User: What chemical problem does a binder face on the LprI-like N-terminal domain-containing protein from Roseobacteraceae?

Reply: The site is a set of helices and loops where greasy side chains mingle with polar and charged ones. A binder, here a nanobody, has to cover the former without stranding the latter away from water. Nothing discussed here has been made or assayed; structures and outcomes alike are computed.

User: The target sequence is: MRALIIPLALMAAPSAAQEIVFDPSPVEICLSVHRNDDRTPDCVGAAAETCMEQTDGGYSTVGMAKCTNAETDEWDRLLNAEYQALRAELEEADARFGGGIDRSDAIRDAQRAWIAFRDADCMAKYAQYQDGTIRTTIGTICHLTHTARRTLELRGMREGLDGDL

The starting nanobody is: QVQLQESGGGLVQAGGSLRLSCAASGRTASLLVMGWYRQAPGKERELVATITMDGSTKYADSVRGRFTIARDNAKNTVYLQMNSLNPEDTAVYYCNARRIRRNDMEFEDYWGQGTQVTVSS

Computed backbone of the complex, before any changes:
């Protein structure tokens, strides 16, 4: 009777899918103090940096990508909130003033074009590099930077409308 | 900012070995790539070896198999083990560290002052 023994040496330790330690607070602070800047504010990326510092393995390629994407996800949540609020305010302006220009449709079309541009721009930057670690870092930072900038821009547009109302 | 301090250079006989060290200090978080470049008199600075934060390496053809780059992320230090040295390896060796600035995606390159390696026949 031969016992089948599964060799223990084939069991790789699971690559710890390390849970990141992410605090979104720096993102909300960044949005609260910055508008319409010529360049991306220095506070963009601060939550990701703290996440990398606080996460075991945070400065690996995977850890940096997870932490950066977590900040991008928070900016994306805020972006969607700013966009929906701006759409509603412009729909009200369209109803009130008329004039043959559909303000809400214009911002919708601009947002669709921005999504297409972001994706193409980040792919173009990604494609410039051969190394997988550099490519991943470029791609995740590109998405972060675009998403944060657009969020700030839409918030600034809404603040301009408040001055008119 | 980031400061880089090289050590371990010097004079060695052909066929000998040296180990270079470069310690980074300052804002060292997210130094994506560290590496070594060298410049011989009258020549342009050339890549010797690089290593990413996750340990991926790249070597110049002229040093592959003789030189080994290693990185200690906890100490923010990169090492170059140089074996089977020949007189053509004589140069000033510069440490480099590279970060991608998150707010505009520009590379930030930091350079050490350099350490002399001289290989005598």
């Amino acid at each position: 009777m031969r016992a089948l023994i599964i060799p223990l040496a084939l069991m790789a330790a699971p690559s710890a899918a390390q849970e990141i330690v992410f605090d979104p607070s720096p993102v909300e602070i960044c949005l609260s103090v910055h508008r319409n800047d010529d360049r991306t504010p220095d506070c963009v990326g601060a939550a990701a940096e703290t996440c990398m510092e606080q996460t075991d393995g945070g400065y690996s390629t995977v850890g940096m990508a997870k932490c950066t994407n977590a900040e991008t996800d928070e900016w994306d949540r805020l972006l969607n909130a700013e966009y929906q609020a701006l759409r509603a305010e412009l729909e009200e302006a369209d109803a009130r003033f008329g004039g043959g220009i559909d303000r809400s449709d214009a911002i919708r079309d601009a947002q669709r074009a921005w999504i297409a541009f972001r994706d193409a721009d980040c792919m173009a930057k990604y494609a410039q590099y051969q190394d997988g670690t550099i490519r991943t870092t470029i791609g995740t930072i590109c998405h972060l930077t675009h998403t944060a900038r657009r969020t700030l821009e839409l918030r600034g547009m809404r603040e301009g409308l408040d001055g008119d109302l | 900012q980031v400061q880089l301090q090289e050590s371990g250079g010097g004079l060695v006989q052909a066929g000998g070995s040296l180990r270079l060290s470069c310690a980074a200090s300052g804002r060292t978080a997210s130094l994506l790539v560290m590496g070594w470049y060298r410049q011989a008199p009258g020549k342009e600075r050339e890549l010797v070896a690089t290593i990413t934060m996750d340990g991926s390496t790249k070597y110049a053809d002229s040093v592959r198999g003789r030189f080994t780059i290693a990185r200690d992320n906890a100490k923010n230090t990169v090492y170059l083990q140089m074996n089977s040295l020949n007189p053509e390896d004589t140069a000033v060796y510069y440490c480099n560290a590279r970060r991608i600035r998150r707010n505009d995606m520009e590379f930030e390159d930091y350079w050490g002052q350099g350490t002399q390696v001289t290989v005598s026949s």

Numbering runs sequentially along each chain. Replaced residues are the binder's, the partners they touch are the target's, and the template is the best design so far.

The start has no reliable pose, so D104 in CDR3 has no known partner. Is D104Y a good or bad idea?

Reply: Neither, really. Predicted binding holds steady. Trading the acid for an aromatic ring leaves the pose unresolved, and the start remains the template.

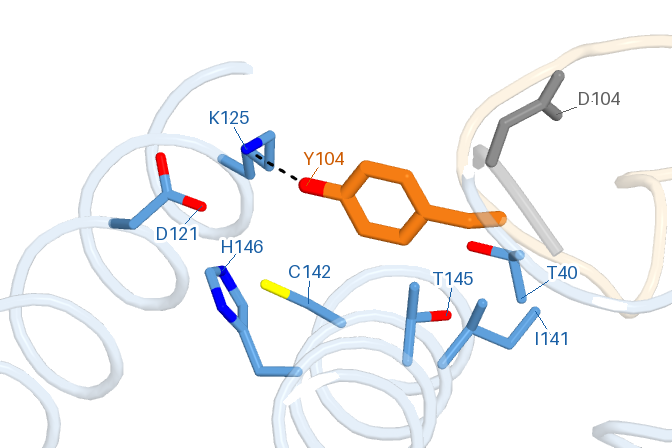
D104Y near target K125, T145 and H146, with old side chains gray, new ones orange and target residues blue. Throughout, dashed lines are the polar contacts of just the one model drawn; the text counts only contacts that most of the models share.

User: R102, also in CDR3, has no defined contacts either. Is binding preserved with R102P?

Reply: Preserved and improved, in the prediction. A pose emerges, with P102 against G45 and its backbone hydrogen-bonded to T145. Shedding a long, charged side chain may suit this largely nonpolar spot, and proline may steady the loop. This becomes the template.

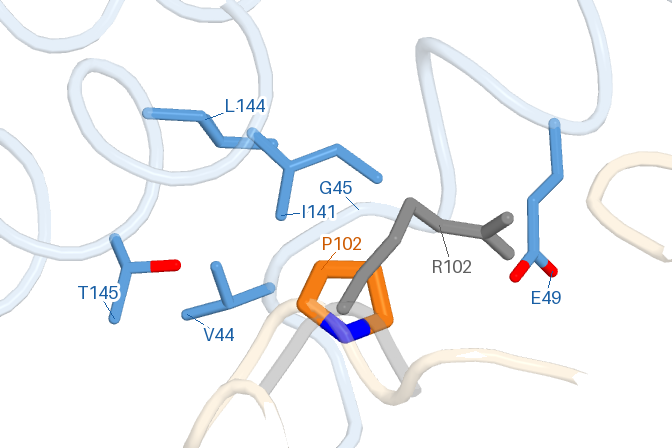
R102P beside target V44, G45 and T145.

User: A29 in CDR1 rests against E49. Is A29T harmful or helpful?

Reply: Very harmful, by the computation. The pose dissolves, so alanine stays. Threonine may disturb this template's loop, but there are no contacts to explain how.

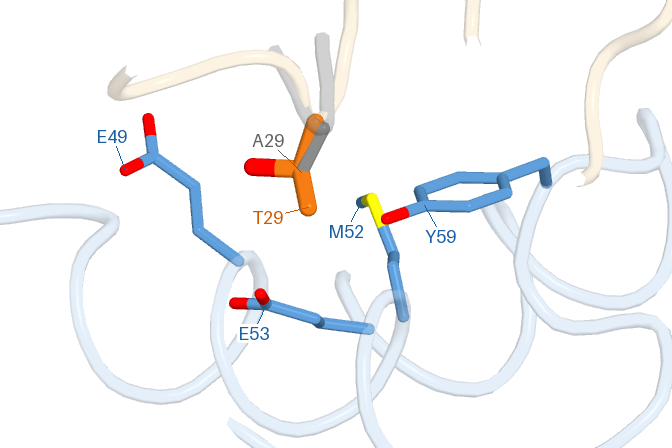
A29T overlaid on the template's pose, near target E49 and M52.

User: N103 in CDR3 hydrogen-bonds to T40, D42 and R149. True or false: the N103S variant binds less tightly than the template.

Reply: False; predicted binding is roughly equal. Serine keeps contact with T40, including a backbone hydrogen bond. The bonds to D42 and R149 go, as does binder M105's contact with I138, so these seem dispensable. The template stands.

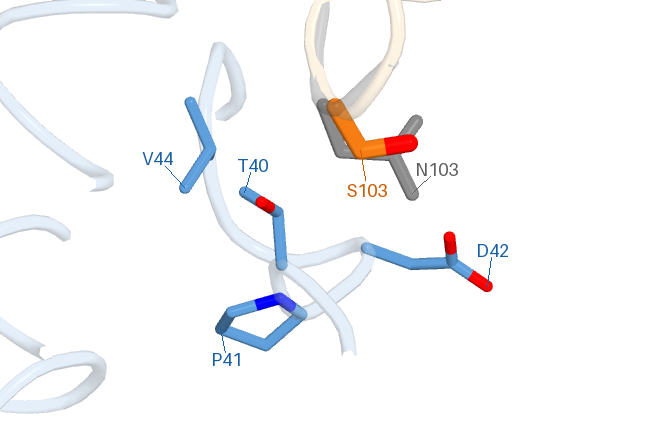
N103S beside target T40 and D42.

User: L31 in CDR1 has no consistent partner. Categorise L31I: affinity-enhancing, reducing or neutral.

Reply: Neutral, as modelled. Isoleucine only grazes M64, and binder M105 loses I138. The position probably lies too near the rim to matter much, and leucine stays.

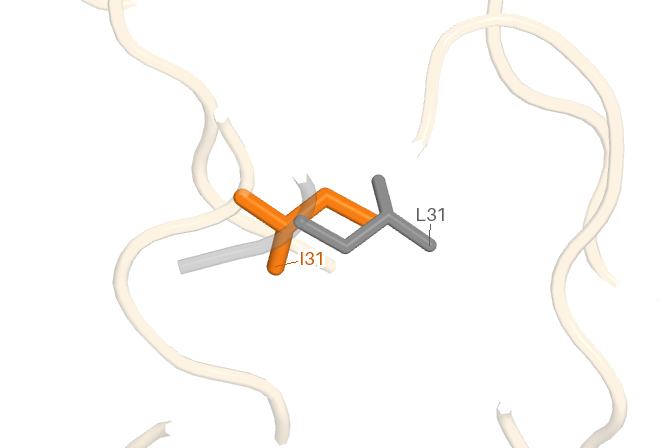
L31I, with no target residue close enough to draw.

User: L32 in CDR1 lies on I134 and T137. In CDR2, D54 hydrogen-bonds to T61 and T133, and S56 brushes D131. Is L32S+D54G+S56P a good idea?

Reply: A bad one; predicted binding drops sharply and no dependable pose remains. Removing a greasy contact and a hydrogen-bonding carboxylate together is a plausible cause, though proline could also distort CDR2. None is kept.

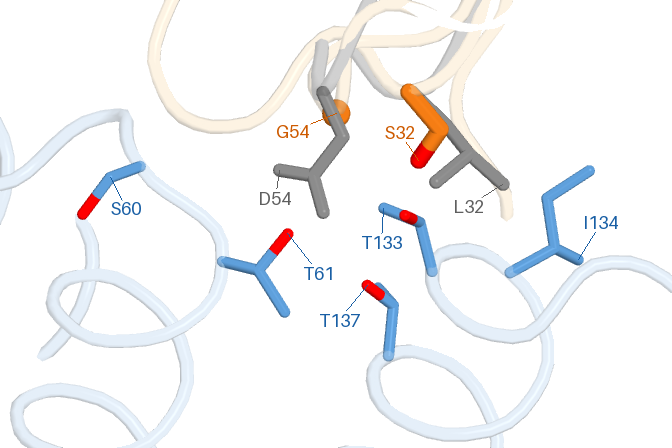
L32S and D54G overlaid on the template's pose, near target T61, T133 and I134.

User: L32 touches I134 and T137, M53 in CDR2 touches Y59 and M64, and P102 touches G45 and T145. Does binding survive L32F+M53I+P102L?

Reply: No, it is predicted to be greatly reduced, again without a settled pose. All three stay hydrophobic, so shape or loop geometry may be at fault, but the culprit is unclear. The template is unchanged.

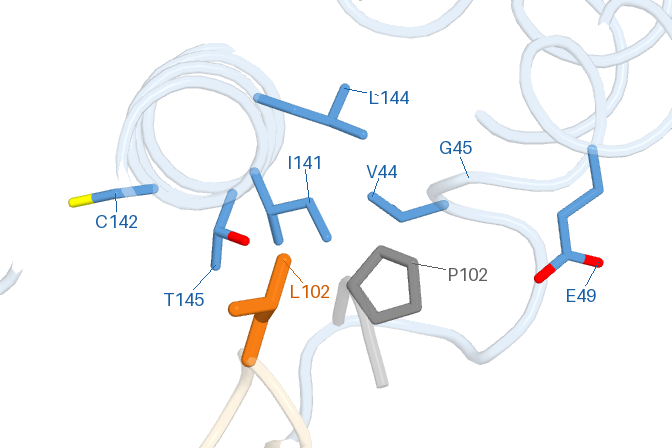
P102L overlaid on the template's pose, near target G45, I141 and L144.

User: P102 sits on G45, N103 bonds to T40, D42 and R149, and M105 in CDR3 lies along K125, I138, I141, C142 and T145. Is P102F+N103S+M105I harmful or helpful?

Reply: Helpful, the prediction says, and it becomes the template. F102 keeps the backbone bond to T145 and spreads over V44, G45, E49, I141 and L144, while I105 retains methionine's partners. S103 touches T40 and R149, and binder S30 gains a hydrogen bond to E49. The ring's wider nonpolar coverage may contribute, but it is not tried alone.

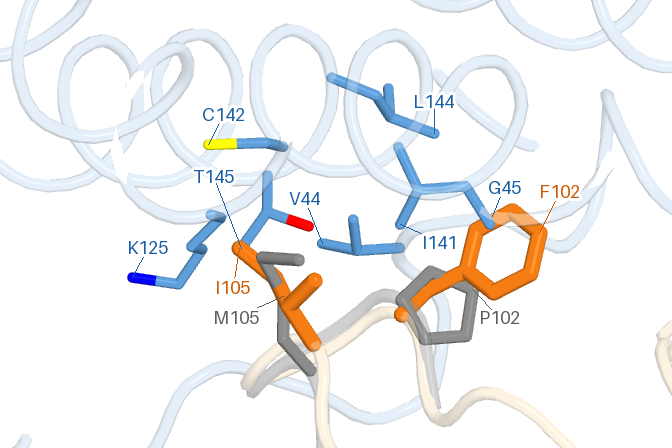
P102F and M105I among target V44, I141, L144 and T145.

User: D104 just skims R149. True or false: D104T binds less tightly than the template.

Reply: False; it is predicted to bind more tightly and is carried forward. Threonine also just skims R149, but binder R101 gains a salt bridge to D42, while binder A29 shifts from E49 to Y59 and S30 loses its hydrogen bond. The benefit looks indirect: removing a neighbouring acid may free R101 to pair with the target.

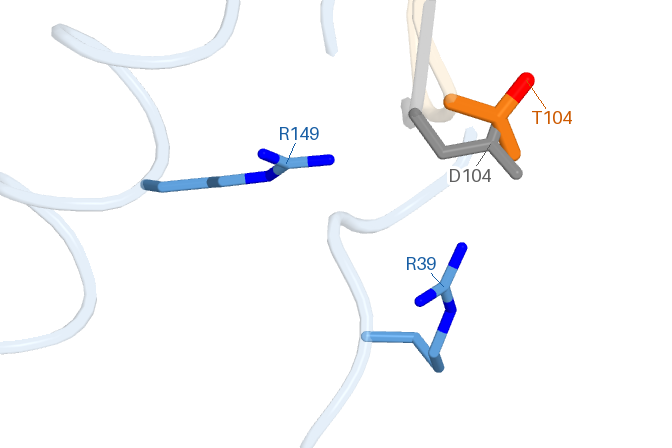
D104T near target R39 and R149.

User: In CDR1, R27 forms a salt bridge with E49, and S30 grazes E49 and Y59. F102 covers G45, A48, E49, I141 and L144. How would you categorise R27K+S30F+F102P?

Reply: Affinity-enhancing, as computed, giving a new template. K27 gives up the salt bridge and P102 withdraws to G45 and T145, but F30 settles against E49, M52, M64 and I141. CDR1's ring may take over part of the patch that CDR3's vacates, though the three effects cannot be separated.

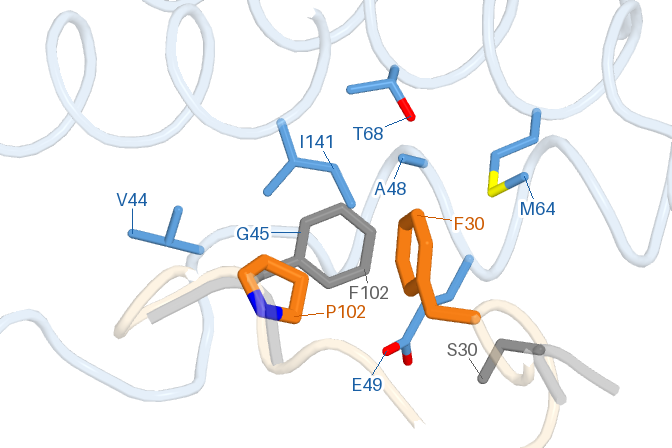
F102P and S30F among target G45, E49, M64 and I141.

User: T28 in CDR1 brushes Y59, D54 hydrogen-bonds to T133, and P102 contacts G45 and T145. Is T28I+D54Y+P102L a good or bad idea?

Reply: Bad; modelled binding falls steeply, and the template stays. I28 meets Y59, Y54 bonds to T137 and the T133 backbone, and L102 reaches E49 and I141. However, the backbone bond to T145 disappears, and binder L32 and V33 lose M64 and I134. Tyrosine's bulk may unseat its neighbours despite making contacts of its own.

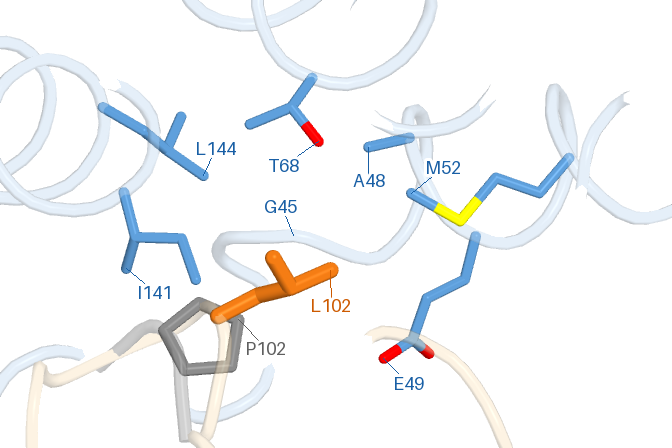
P102L among target G45, E49 and I141.

User: A29 touches E49 and M52; F30 those plus M64 and I141; I105 touches K125, C142 and T145; and F107 in CDR3 covers Y129, I134 and I138. Is binding preserved with A29V+F30L+I105L+F107V?

Reply: No, the predicted loss is large, and all are discarded. V29 and L105 add partners, but L30 loses M64 and V107 hardly reaches Y129 and I138. Shrinking two aromatic residues at once probably leaves nonpolar surface poorly covered.

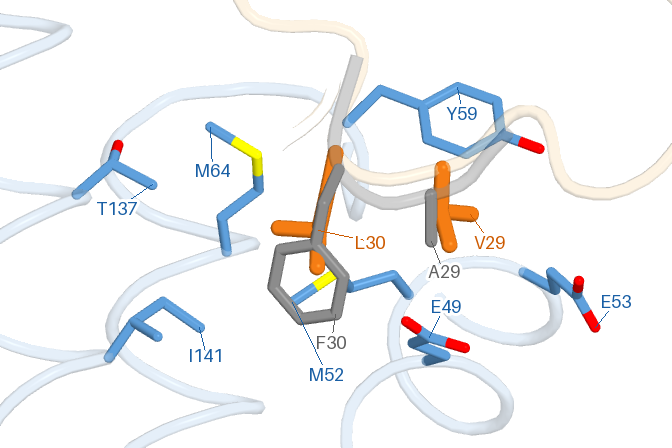
F30L and A29V near target E49, M52 and M64.

User: T28 brushes Y59 and A29 touches E49 and M52. In CDR3, I100 lies on I138 and I141, and I105 on K125, C142 and T145. Is T28I+A29P+I100V+I105N harmful or helpful?

Reply: It is predicted to help, and becomes the template. I28 grazes Y59 and M64, P29 meets E49 and Y59, V100 keeps only I141, and N105 only T145. Binder F30 trades M64 for G45 and A48. Proline may favorably shape CDR1, but the contacts do not clearly explain the gain.

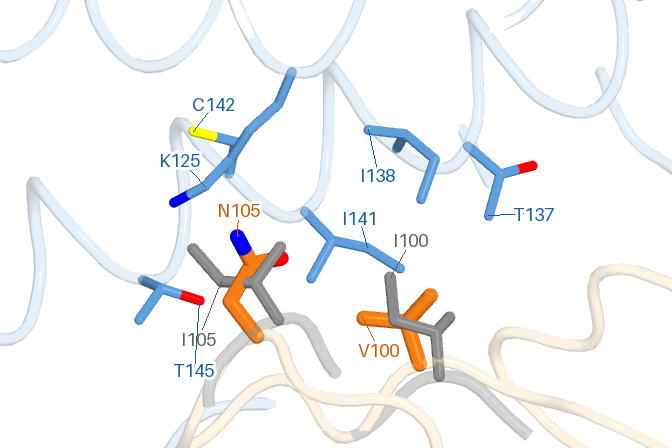
I105N and I100V near target I138, I141 and T145.

User: F30 contacts G45, A48, M52 and I141, R101 in CDR3 pairs with D42, S103 touches T40, and F107 touches I138. True or false: F30Y+R101P+S103P+F107M binds less tightly.

Reply: True, according to the prediction, so the template stands. Y30 shifts and hydrogen-bonds to T68, P103 touches T40, D42 and T145, and M107 moves to Y129 and I134. P101 only grazes I141 and cannot make the salt bridge, a plausible cost among several changes.

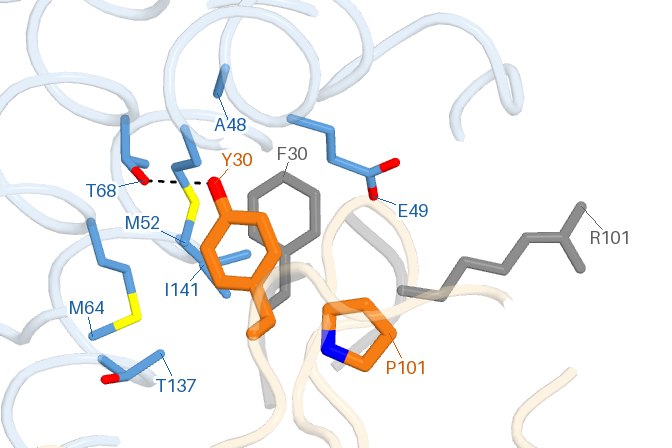
F30Y and R101P with target M52, T68 and I141.

User: P29 touches E49 and Y59, L32 touches T137 and I138, R101 pairs with D42, and S103 meets T40. Which category fits P29F+L32V+R101W+S103Y?

Reply: Strongly affinity-reducing, as modelled, and none is kept. The pose shifts: F29 takes G45 and M52, V32 meets I134, W101 meets T40, and Y103 lies on T145, H146 and R149. The salt bridge goes, and binder F30 leaves G45 and A48. Three added aromatics may be more than the original fit can accommodate.

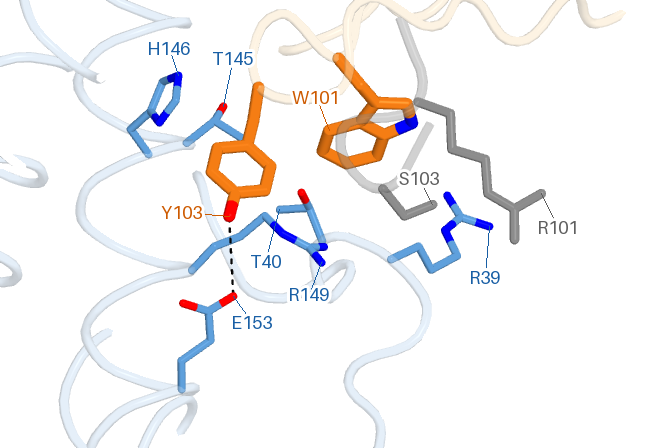
S103Y and R101W near target T40, H146 and R149, with the old binder overlaid on the new pose.

User: F30 sits on G45, A48, M52 and I141. L31 grazes M64 and T137, and M53 grazes Y59, T61 and T133. Is F30L+L31A+M53R a good idea?

Reply: No; expected binding drops, and the template stays. R53 contacts M64 and T133 and hydrogen-bonds to T137, but A31 has no steady partner and L30 moves out to E49 and Y59. Vacating the nonpolar patch may cost more than arginine returns.

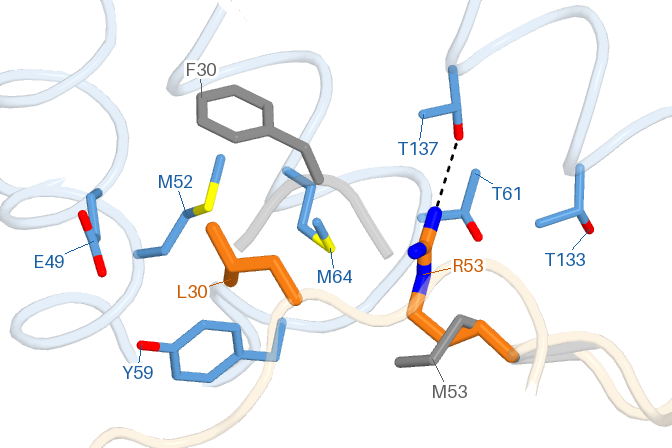
F30L and M53R near target E49, Y59 and T137, with the old binder overlaid on the new pose.

User: P29 touches E49 and Y59, F30 occupies that same patch, S56 hydrogen-bonds to D131, and P102 contacts V44, G45 and T145. Is binding preserved with P29S+F30L+S56I+P102L?

Reply: Yes, essentially preserved in the prediction, so the template holds. S29 hydrogen-bonds to E49, and binder T52 takes over the D131 bond that I56 cannot make. L30 touches M52 and M64, while L102 spreads over G45, E49, M52, I141 and L144, perhaps compensating for the missing ring.

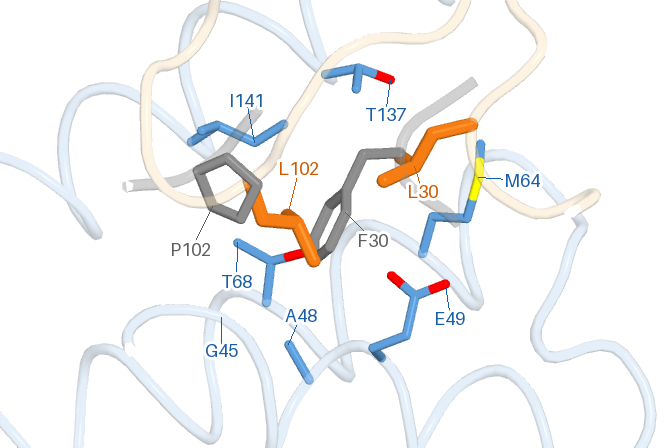
P102L and F30L among target G45, M64 and I141.

User: L31 lightly touches M64 and T137. Is L31I harmful or helpful in this template?

Reply: Neither; it is computed to be roughly neutral. Isoleucine rests more firmly on M64, but this contact appears peripheral, and leucine stays.

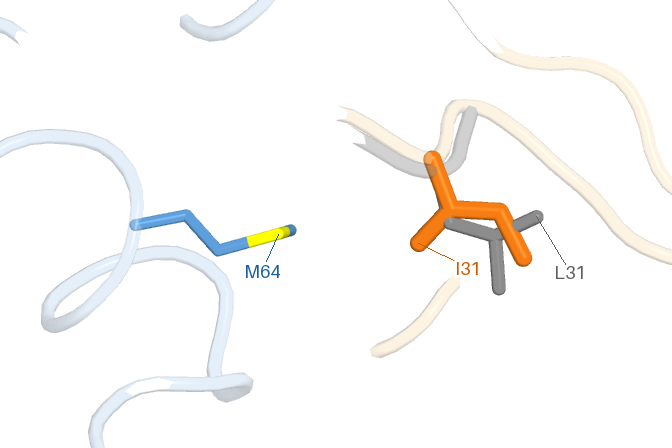
L31I beside target M64.

User: Which design is best overall?

Reply: The current template, R27K+T28I+A29P+S30F+I100V+R102P+N103S+D104T+M105N relative to the start. It has a confident pose and far better predicted binding.

Its sequence is: QVQLQESGGGLVQAGGSLRLSCAASGKIPFLLVMGWYRQAPGKERELVATITMDGSTKYADSVRGRFTIARDNAKNTVYLQMNSLNPEDTAVYYCNARRVRPSTNEFEDYWGQGTQVTVSS

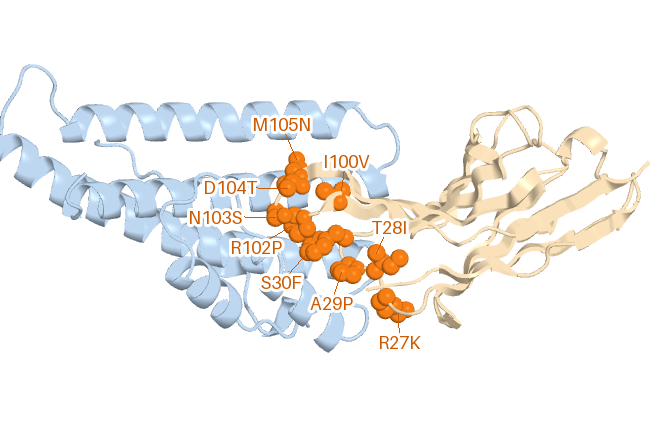
The final complex, with the target pale blue, the binder pale orange and side chains differing from the start as orange spheres.

User: What does this target want from a binder?

Reply: The predictions favor hydrophobic cover for the target's G45, A48, M52 and I141. Binder F30 supplies it with P102 alongside, though a larger nonpolar residue at 102 can apparently share the job. Binder L32, V33, V100 and F107 cover the target's I134, T137, I138 and I141, while K27 and P29 rest on Y59.

Around that core, they favor binder D54 hydrogen-bonding to T61 and T133, R101 pairing with D42, and the backbone at 102 bonding to T145. At binder 104, threonine beats aspartate, while 31 and 103 tolerate conservative replacements.

They disfavor arginine at 102 and, in an early template, threonine at 29. Designs that replace L32, D54, R101 or F107 all fare worse, although always with other replacements present. Added bulk that unseats existing contacts is also best avoided, even when it makes new ones.